A minibinder against a bacterial DSP-PTPase phosphatase fused to an NAD+ kinase domain

An exposed glutamate juts from a helix beside an open strand edge in the target, a bacterial protein described as a DSP-PTPase phosphatase fused to an NAD+ kinase domain. All structures and outcomes here were computed, and none was measured.

Target sequence: MVNTIFNFYAYSNKLAAGGQPTEEQIIALKDDGFEAIVSISPTSTKNYLPAEAEVTEKLNLEYVHYPIDCSNLKDNHYHMFKNIMKGLAGKKVFVHCGGNIKSSNLIHMYNVLEHGVSEKESIKELKRIQQPEEKWFDYFKRMGLQGLS

Starting binder, 64 residues: MSYEILRTRITRNGVALDVRLIPDDPDLDDNFVTLQSPAPVDDDDTPEELIAKGDFARLLEAFQ

Structure prediction before any mutation:
């Protein structure tokens, strides 16, 4: 079941995020009609699944691995994430990191900046998933959000 | 932003690209992306044919 993925959250019928799925959970994503997986976890992430690329390939899923080291957030991290998401437009996409902290923060930015979702509503949604650290609110403001908390 | 395709690989069910992202800003480090897509490929396919069969142009254009 996809809802057993750590910190799983469905934004729409085309987009969900979560923490690092296991092999069985990647099978569940395929069975639920997901078409692409985007991992933003560095390979040094504690719960990183070394077999992820192989499992996704065997299941005929598209797979993008764009590791983001969030100890030093750069403007390019969001811009590349945004561009990857635009390149997958129309597909049912699962986005993940280790625990859905990075993923949910980046999707919050994506929804507000690219799709015009109210920041007030989007921050409420984000807080159902996790409470962003201060560095992320600083990053939100730097990238053009109001930084509502 | 520019990119360099480091390797185009035939996989069991399709194609994969290993891509180096080269930011315009000299303060940013290069980054690396793996793209992987199912596709019916032939052993004789050229890198350009593999990129087309994997439908990677939409993602590669996003990197520019």
């Amino acid at each position: 079941m996809v809802n057993t993925i750590f910190n799983f959250y469905a934004y729409s019928n085309k987009l969900a995020a979560g923490g690092q799925p296991t092999e069985e959970q990647i099978i569940a994503l395929k069975d639920d009609g997901f078409e692409a997986i985007v991992s933003i976890s560095p390979t040094s992430t504690k719960n990183y699944l070394p077999a992820e690329a192989e499992v996704t390939e065997k299941l005929n899923l598209e797979y993008v691995h764009y590791p983001i080291d969030c100890s030093n957030l750069k403007d390019n991290h969001y811009h590349m994430f945004k561009n990857i998401m635009k390149g997958l437009a129309g597909k049912k996409v699962f986005v993940h990191c280790g625990g859905n902290i990075k993923s949910s923060n980046l999707i919050h930015m994506y929804n507000v900046l690219e799709h015009g979702v109210s920041e007030k509503e989007s921050i409420k949604e984000l807080k159902r998933i996790q409470q962003p650290e201060e560095k992320w609110f600083d990053y939100f403001k730097r990238m053009g959000l109001q930084g509502l908390s | 932003m520019s990119y360099e395709i480091l390797r185009t690989r035939i996989t069991r069910n399709g194609v994969a690209l290993d891509v180096r992202l080269i930011p315009d800003d000299p303060d940013l480090d290069d980054n690396f992306v793996t793209l992987q897509s199912p596709a019916p490929v032939d052993d004789d396919d050229t890198p350009e044919e593999l990129i087309a069969k994997g439908d990677f142009a939409r993602l590669l254009e996003a990197f520019q």

That glutamate, target E57, initially met binder loop residues T11, R12 and N13. The binder's third strand paired with the target's strand edge through backbone hydrogen bonds from T34 and Q36 to target H65 and Y63, while its second helix lay against target M80, N83 and G87. Each variant was built on the current lead and compared with it, beginning with this design. Swaps always refer to binder residues.

N31K, in the third strand, was predicted to bind more weakly. The asparagine had donated a hydrogen bond to the backbone of target P67. Lysine may be too long to replace it, but the variant could not be placed reliably on the target.

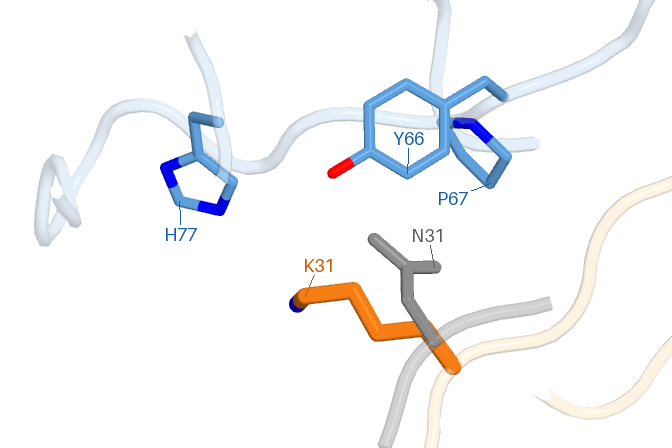
N31K near target Y66, P67 and H77, with the old side chain gray, the new one orange and target residues blue. Each close-up shows one of several predicted models, with close polar atoms joined by dashes; the text goes by what most predictions agree on, which may be fewer bonds.

L35R, further along that strand, was expected to reduce affinity. Leucine had rested against target V64, a nonpolar partner that presumably suits a charged group poorly. No trustworthy model of the complex emerged, and the starting design stayed in place.

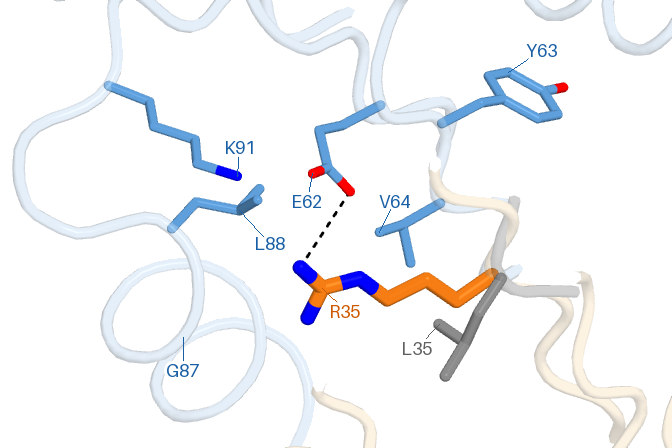
L35R among target E62, V64, G87 and L88.

Q36Y, in the same strand, was predicted to bind much more tightly. Glutamine had hydrogen bonded to target T56 and the backbone of A53. Tyrosine traded those bonds for packing against A53, while keeping the contacts with target E57 and Y63 and the strand pairing. A broad ring probably fills this space between helix and strand better.

The nearby binder loop also shifted. R12 and N13 lost their backbone-mediated bonds to target E57, but V15 gained one, R12 formed a salt bridge with target E54, and N13 reached target K58. This variant became the current lead.

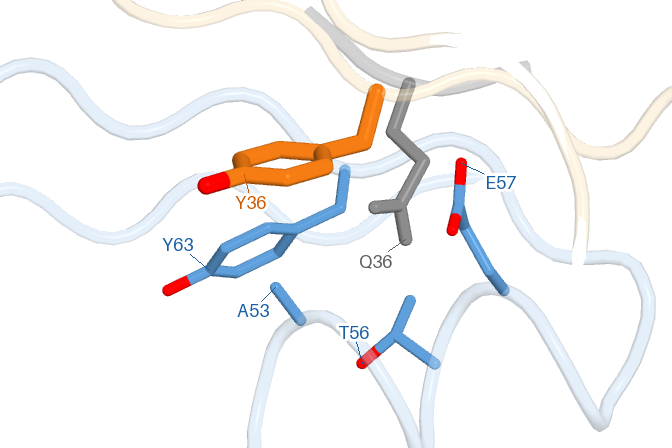
Q36Y with target A53, T56, E57 and Y63.

The third-strand pair F32M/T34S was predicted to be deleterious. Methionine, like phenylalanine, only grazed target H65, Y66 and P67, and serine kept the backbone bond to H65. Elsewhere, binder F63 left target I84 and binder R58 gained a salt bridge with target E62. Both original residues favor strands, so the swaps may have loosened this one, though their effects could not be separated.

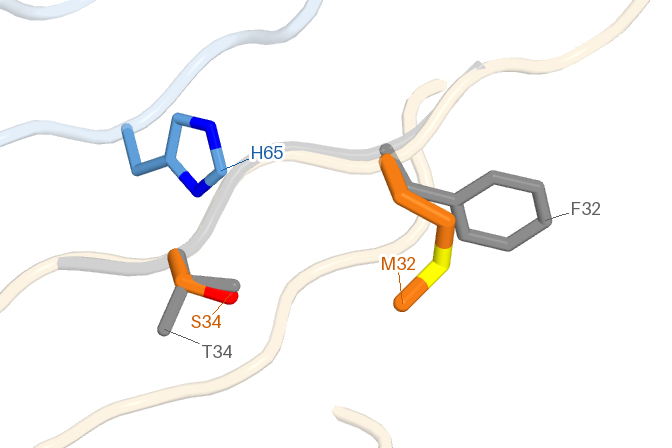
F32M/T34S beside target H65.

N13Y/Y36F, changing the loop and strand together, was expected to be a far weaker binder. Y13 touched target E57 and K58 as asparagine had. F36 kept the strand pairing but exchanged target A53 for L61. Binder T11 and V15 lost their hydrogen bonds to target E57, and R12 lost its salt bridge. This variant alone could not show which swap was responsible.

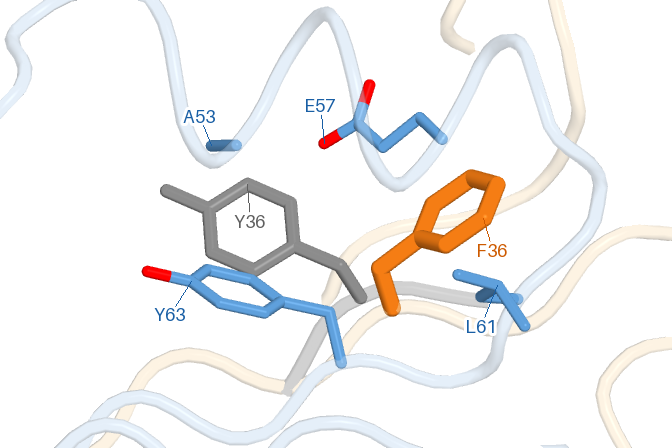
Y36F with target A53, E57, L61 and Y63.

With N31I, the design was predicted to bind much worse. In the current lead, N31 both lay against target Y66 and hydrogen bonded to it. Isoleucine touched target Y66, N76 and M80 but could not form that bond. Backbone bonds from binder D29 to target N76 and from binder S37 to target E57 also vanished, as did binder L21's contact with Y66. Wider nonpolar contact apparently could not replace the polar interactions.

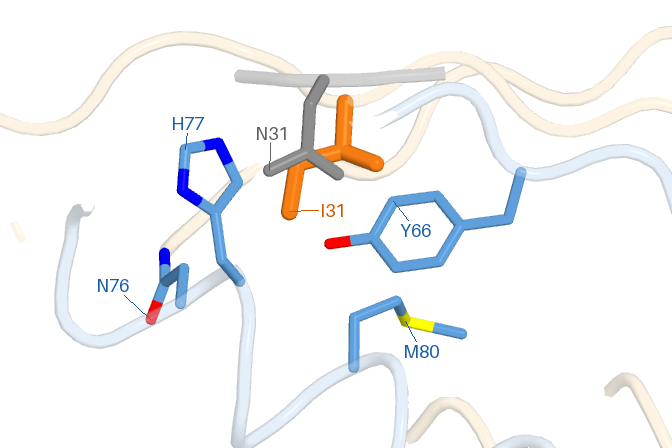
N31I among target Y66, N76, H77 and M80.

The loop swap N13Y on its own was expected to enhance affinity. Tyrosine extended the contact with target E57 and K58 to E54, plausibly by lying across the carbon portions of these long charged side chains. Binder N31 gained a hydrogen bond to target N76, while binder F63 lost target I84. The current lead now carried N13Y/Q36Y. It differed from the N13Y/Y36F variant only by the hydroxyl at position 36, which pointed to Y36F as the source of that earlier predicted loss.

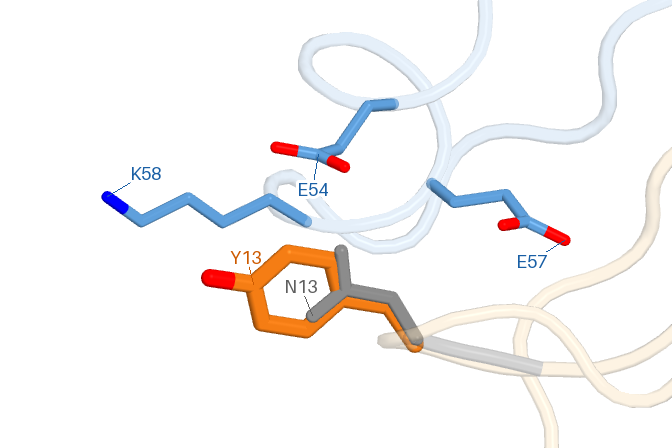
N13Y beside target E54, E57 and K58.

G14N, next in the loop, was predicted to be strongly deleterious. Glycine had scarcely met target E57, and the variant gave no dependable bound arrangement, so contacts did not explain the result. The turn may need glycine's backbone freedom or small size.

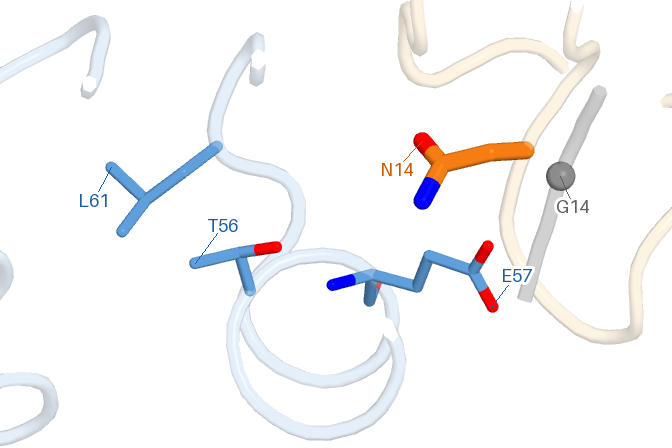
G14N near target T56, E57 and L61.

L28D, in the loop before the third strand, was predicted to be neutral and was not kept. Leucine had leaned on target K74 and N76, whereas aspartate only brushed them and formed no salt bridge with the lysine. Binder N31 lost its bond to N76, but new contacts from binder M1 to N76 and F63 to target I84 may have compensated.

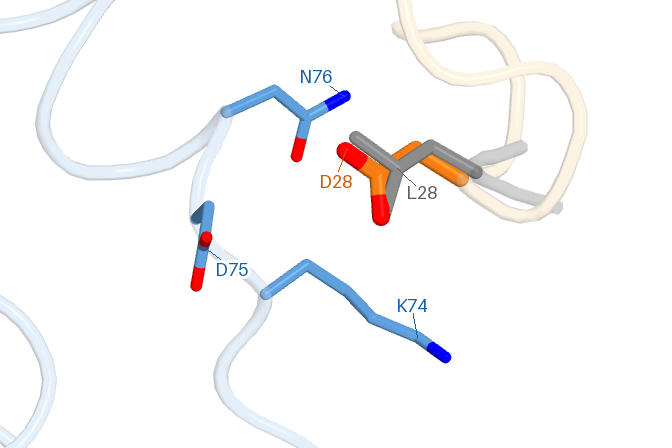
L28D near target K74, D75 and N76.

Predicted affinity was about the same after S37G in the third strand. The backbone hydrogen bond to target E57 disappeared, binder L21 left target Y66, and binder D55 approached the like-charged target E62. Binder L59 and F63 settled against target I84, perhaps offsetting those changes. Serine was retained.

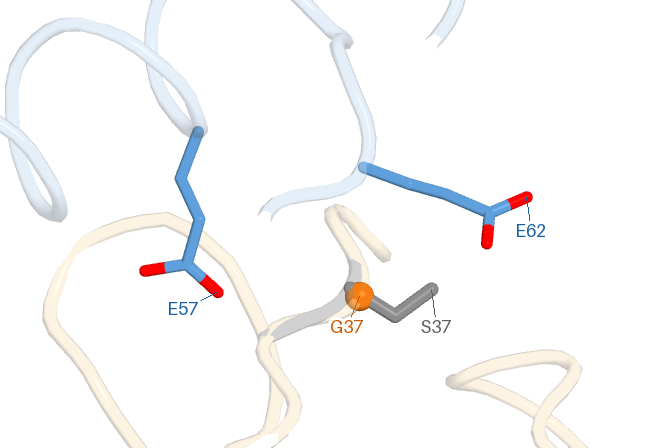
S37G with target E57 and E62.

D29P/D55R, altering two separate loops, was predicted to bind better. Proline kept the backbone bond to target N76 and added packing against target K74. Where D55 had no stable partner, arginine formed a salt bridge with target E62. Binder S37 also bonded to E62, and binder L59 and F63 met target I84. A stiffer loop and a complementary charge were both plausible causes, but neither swap was tested alone. Both were carried into the current lead.

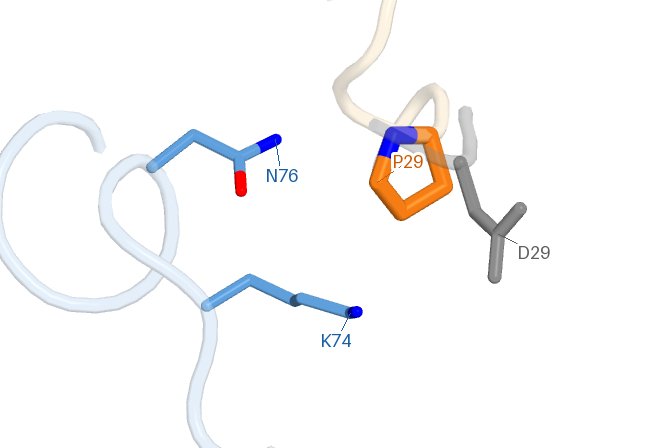
D29P beside target K74 and N76.

P47E, in the first helix, was expected to leave affinity essentially unchanged. Neither residue made lasting contact with the target, which probably explains the indifference, and proline stayed.

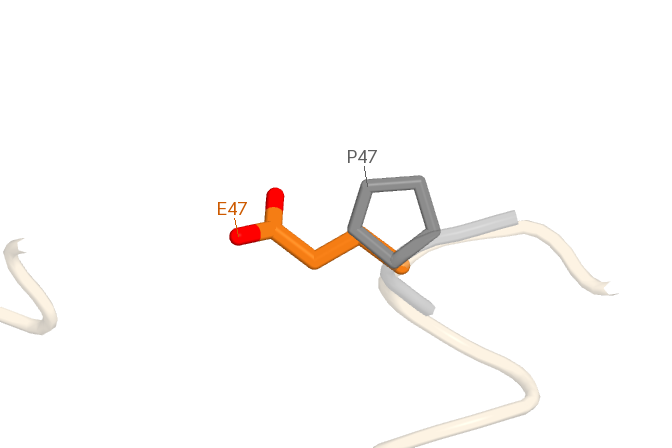
P47E, with no target residue near enough to be drawn.

The loop swap R12K was predicted to bind about as well as the current lead and was not adopted. Arginine had rested on target E54 and formed a salt bridge with it, while lysine hardly reached it. That ion pair apparently contributed little, as is common where water competes for both charges.

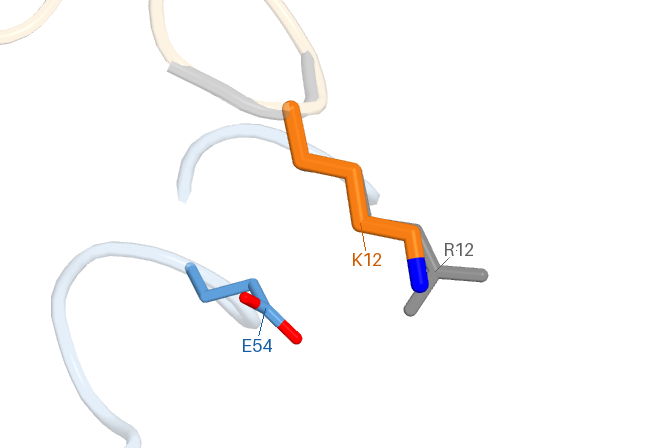
R12K beside target E54.

N31W was expected to make a weaker binder. Asparagine had touched target Y66 and hydrogen bonded to N76. Tryptophan spread across target Y66, K74, N76 and H77 and bonded to H77 instead, while binder P29 lost its contact with K74. The bulky ring may have crowded the neighboring loop.

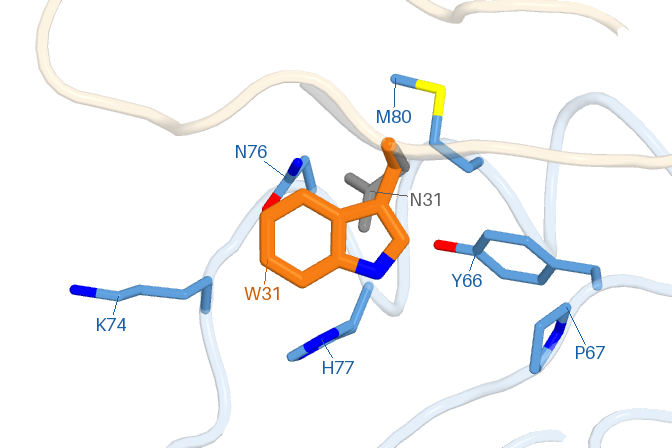
N31W among target Y66, K74, N76 and H77.

Y36K was predicted to bind far more weakly. Lysine preserved the strand pairing and the contacts with target A53 and Y63, but not with E57. Binder S37 and P38 also lost E57, and binder P29 lost target K74. No salt bridge appeared despite the opposite charges, suggesting that shape mattered more here than charge.

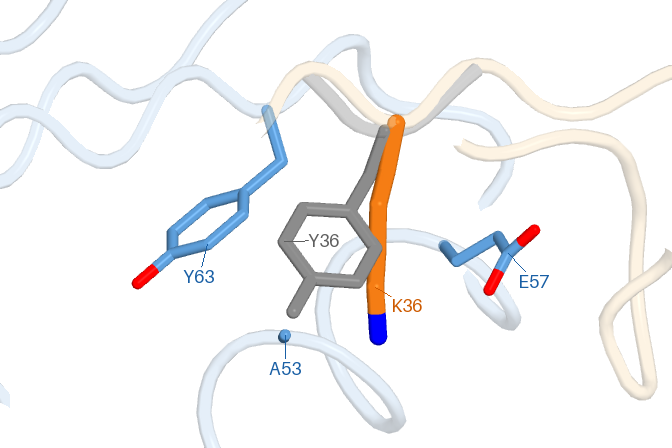
Y36K with target A53, E57 and Y63.

L35R, now made on the current lead, was expected to reduce affinity sharply. Arginine kept leucine's contact with target V64 and added a salt bridge to target E62, but binder L59 came away from target I84, G87 and L88. The new ion pair seemingly came at the cost of the second helix's nonpolar packing.

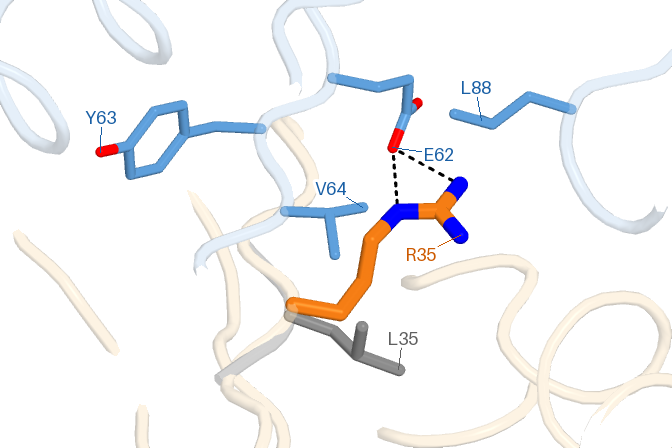
L35R among target E62, Y63, V64 and L88.

The best design overall carried N13Y/D29P/Q36Y/D55R. It was predicted to bind much more tightly than the start, with a confidently modelled interface.

Final sequence: MSYEILRTRITRYGVALDVRLIPDDPDLPDNFVTLYSPAPVDDDDTPEELIAKGRFARLLEAFQ

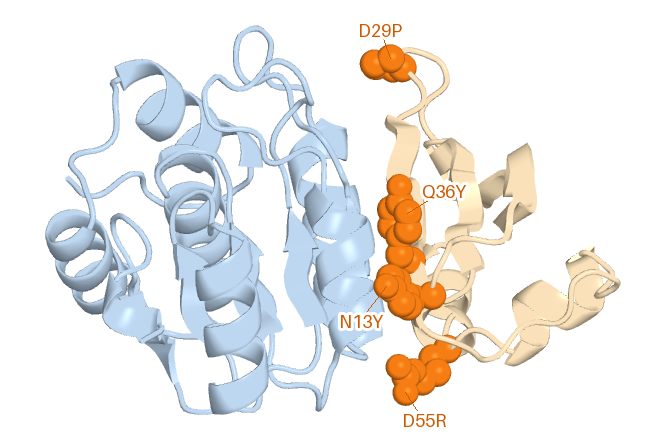
The final complex, with the target pale blue, the binder pale orange and side chains that differ from the start as orange spheres.

The predictions favored a binder that paired its backbone at positions 34 and 36 with target H65 and Y63, and covered the helices on either side. Around target E57, they favored tyrosine at 36 over glutamine, phenylalanine or lysine, tyrosine at 13, and glycine at 14. Toward the other helix, they favored leucine at 35 against target V64, nonpolar L59 and F63 near target I84, and a small, neutral, polar asparagine at 31. Proline at 29 and arginine at 55, facing target K74 and E62, were favored as a pair.

Binder positions 12, 28, 37 and 47 tolerated the swaps tried. The predictions argued against F32M/T34S, lysine or arginine where tested at 31, 35 and 36, and branched or bulky nonpolar residues at 31, even when such swaps added contacts of their own.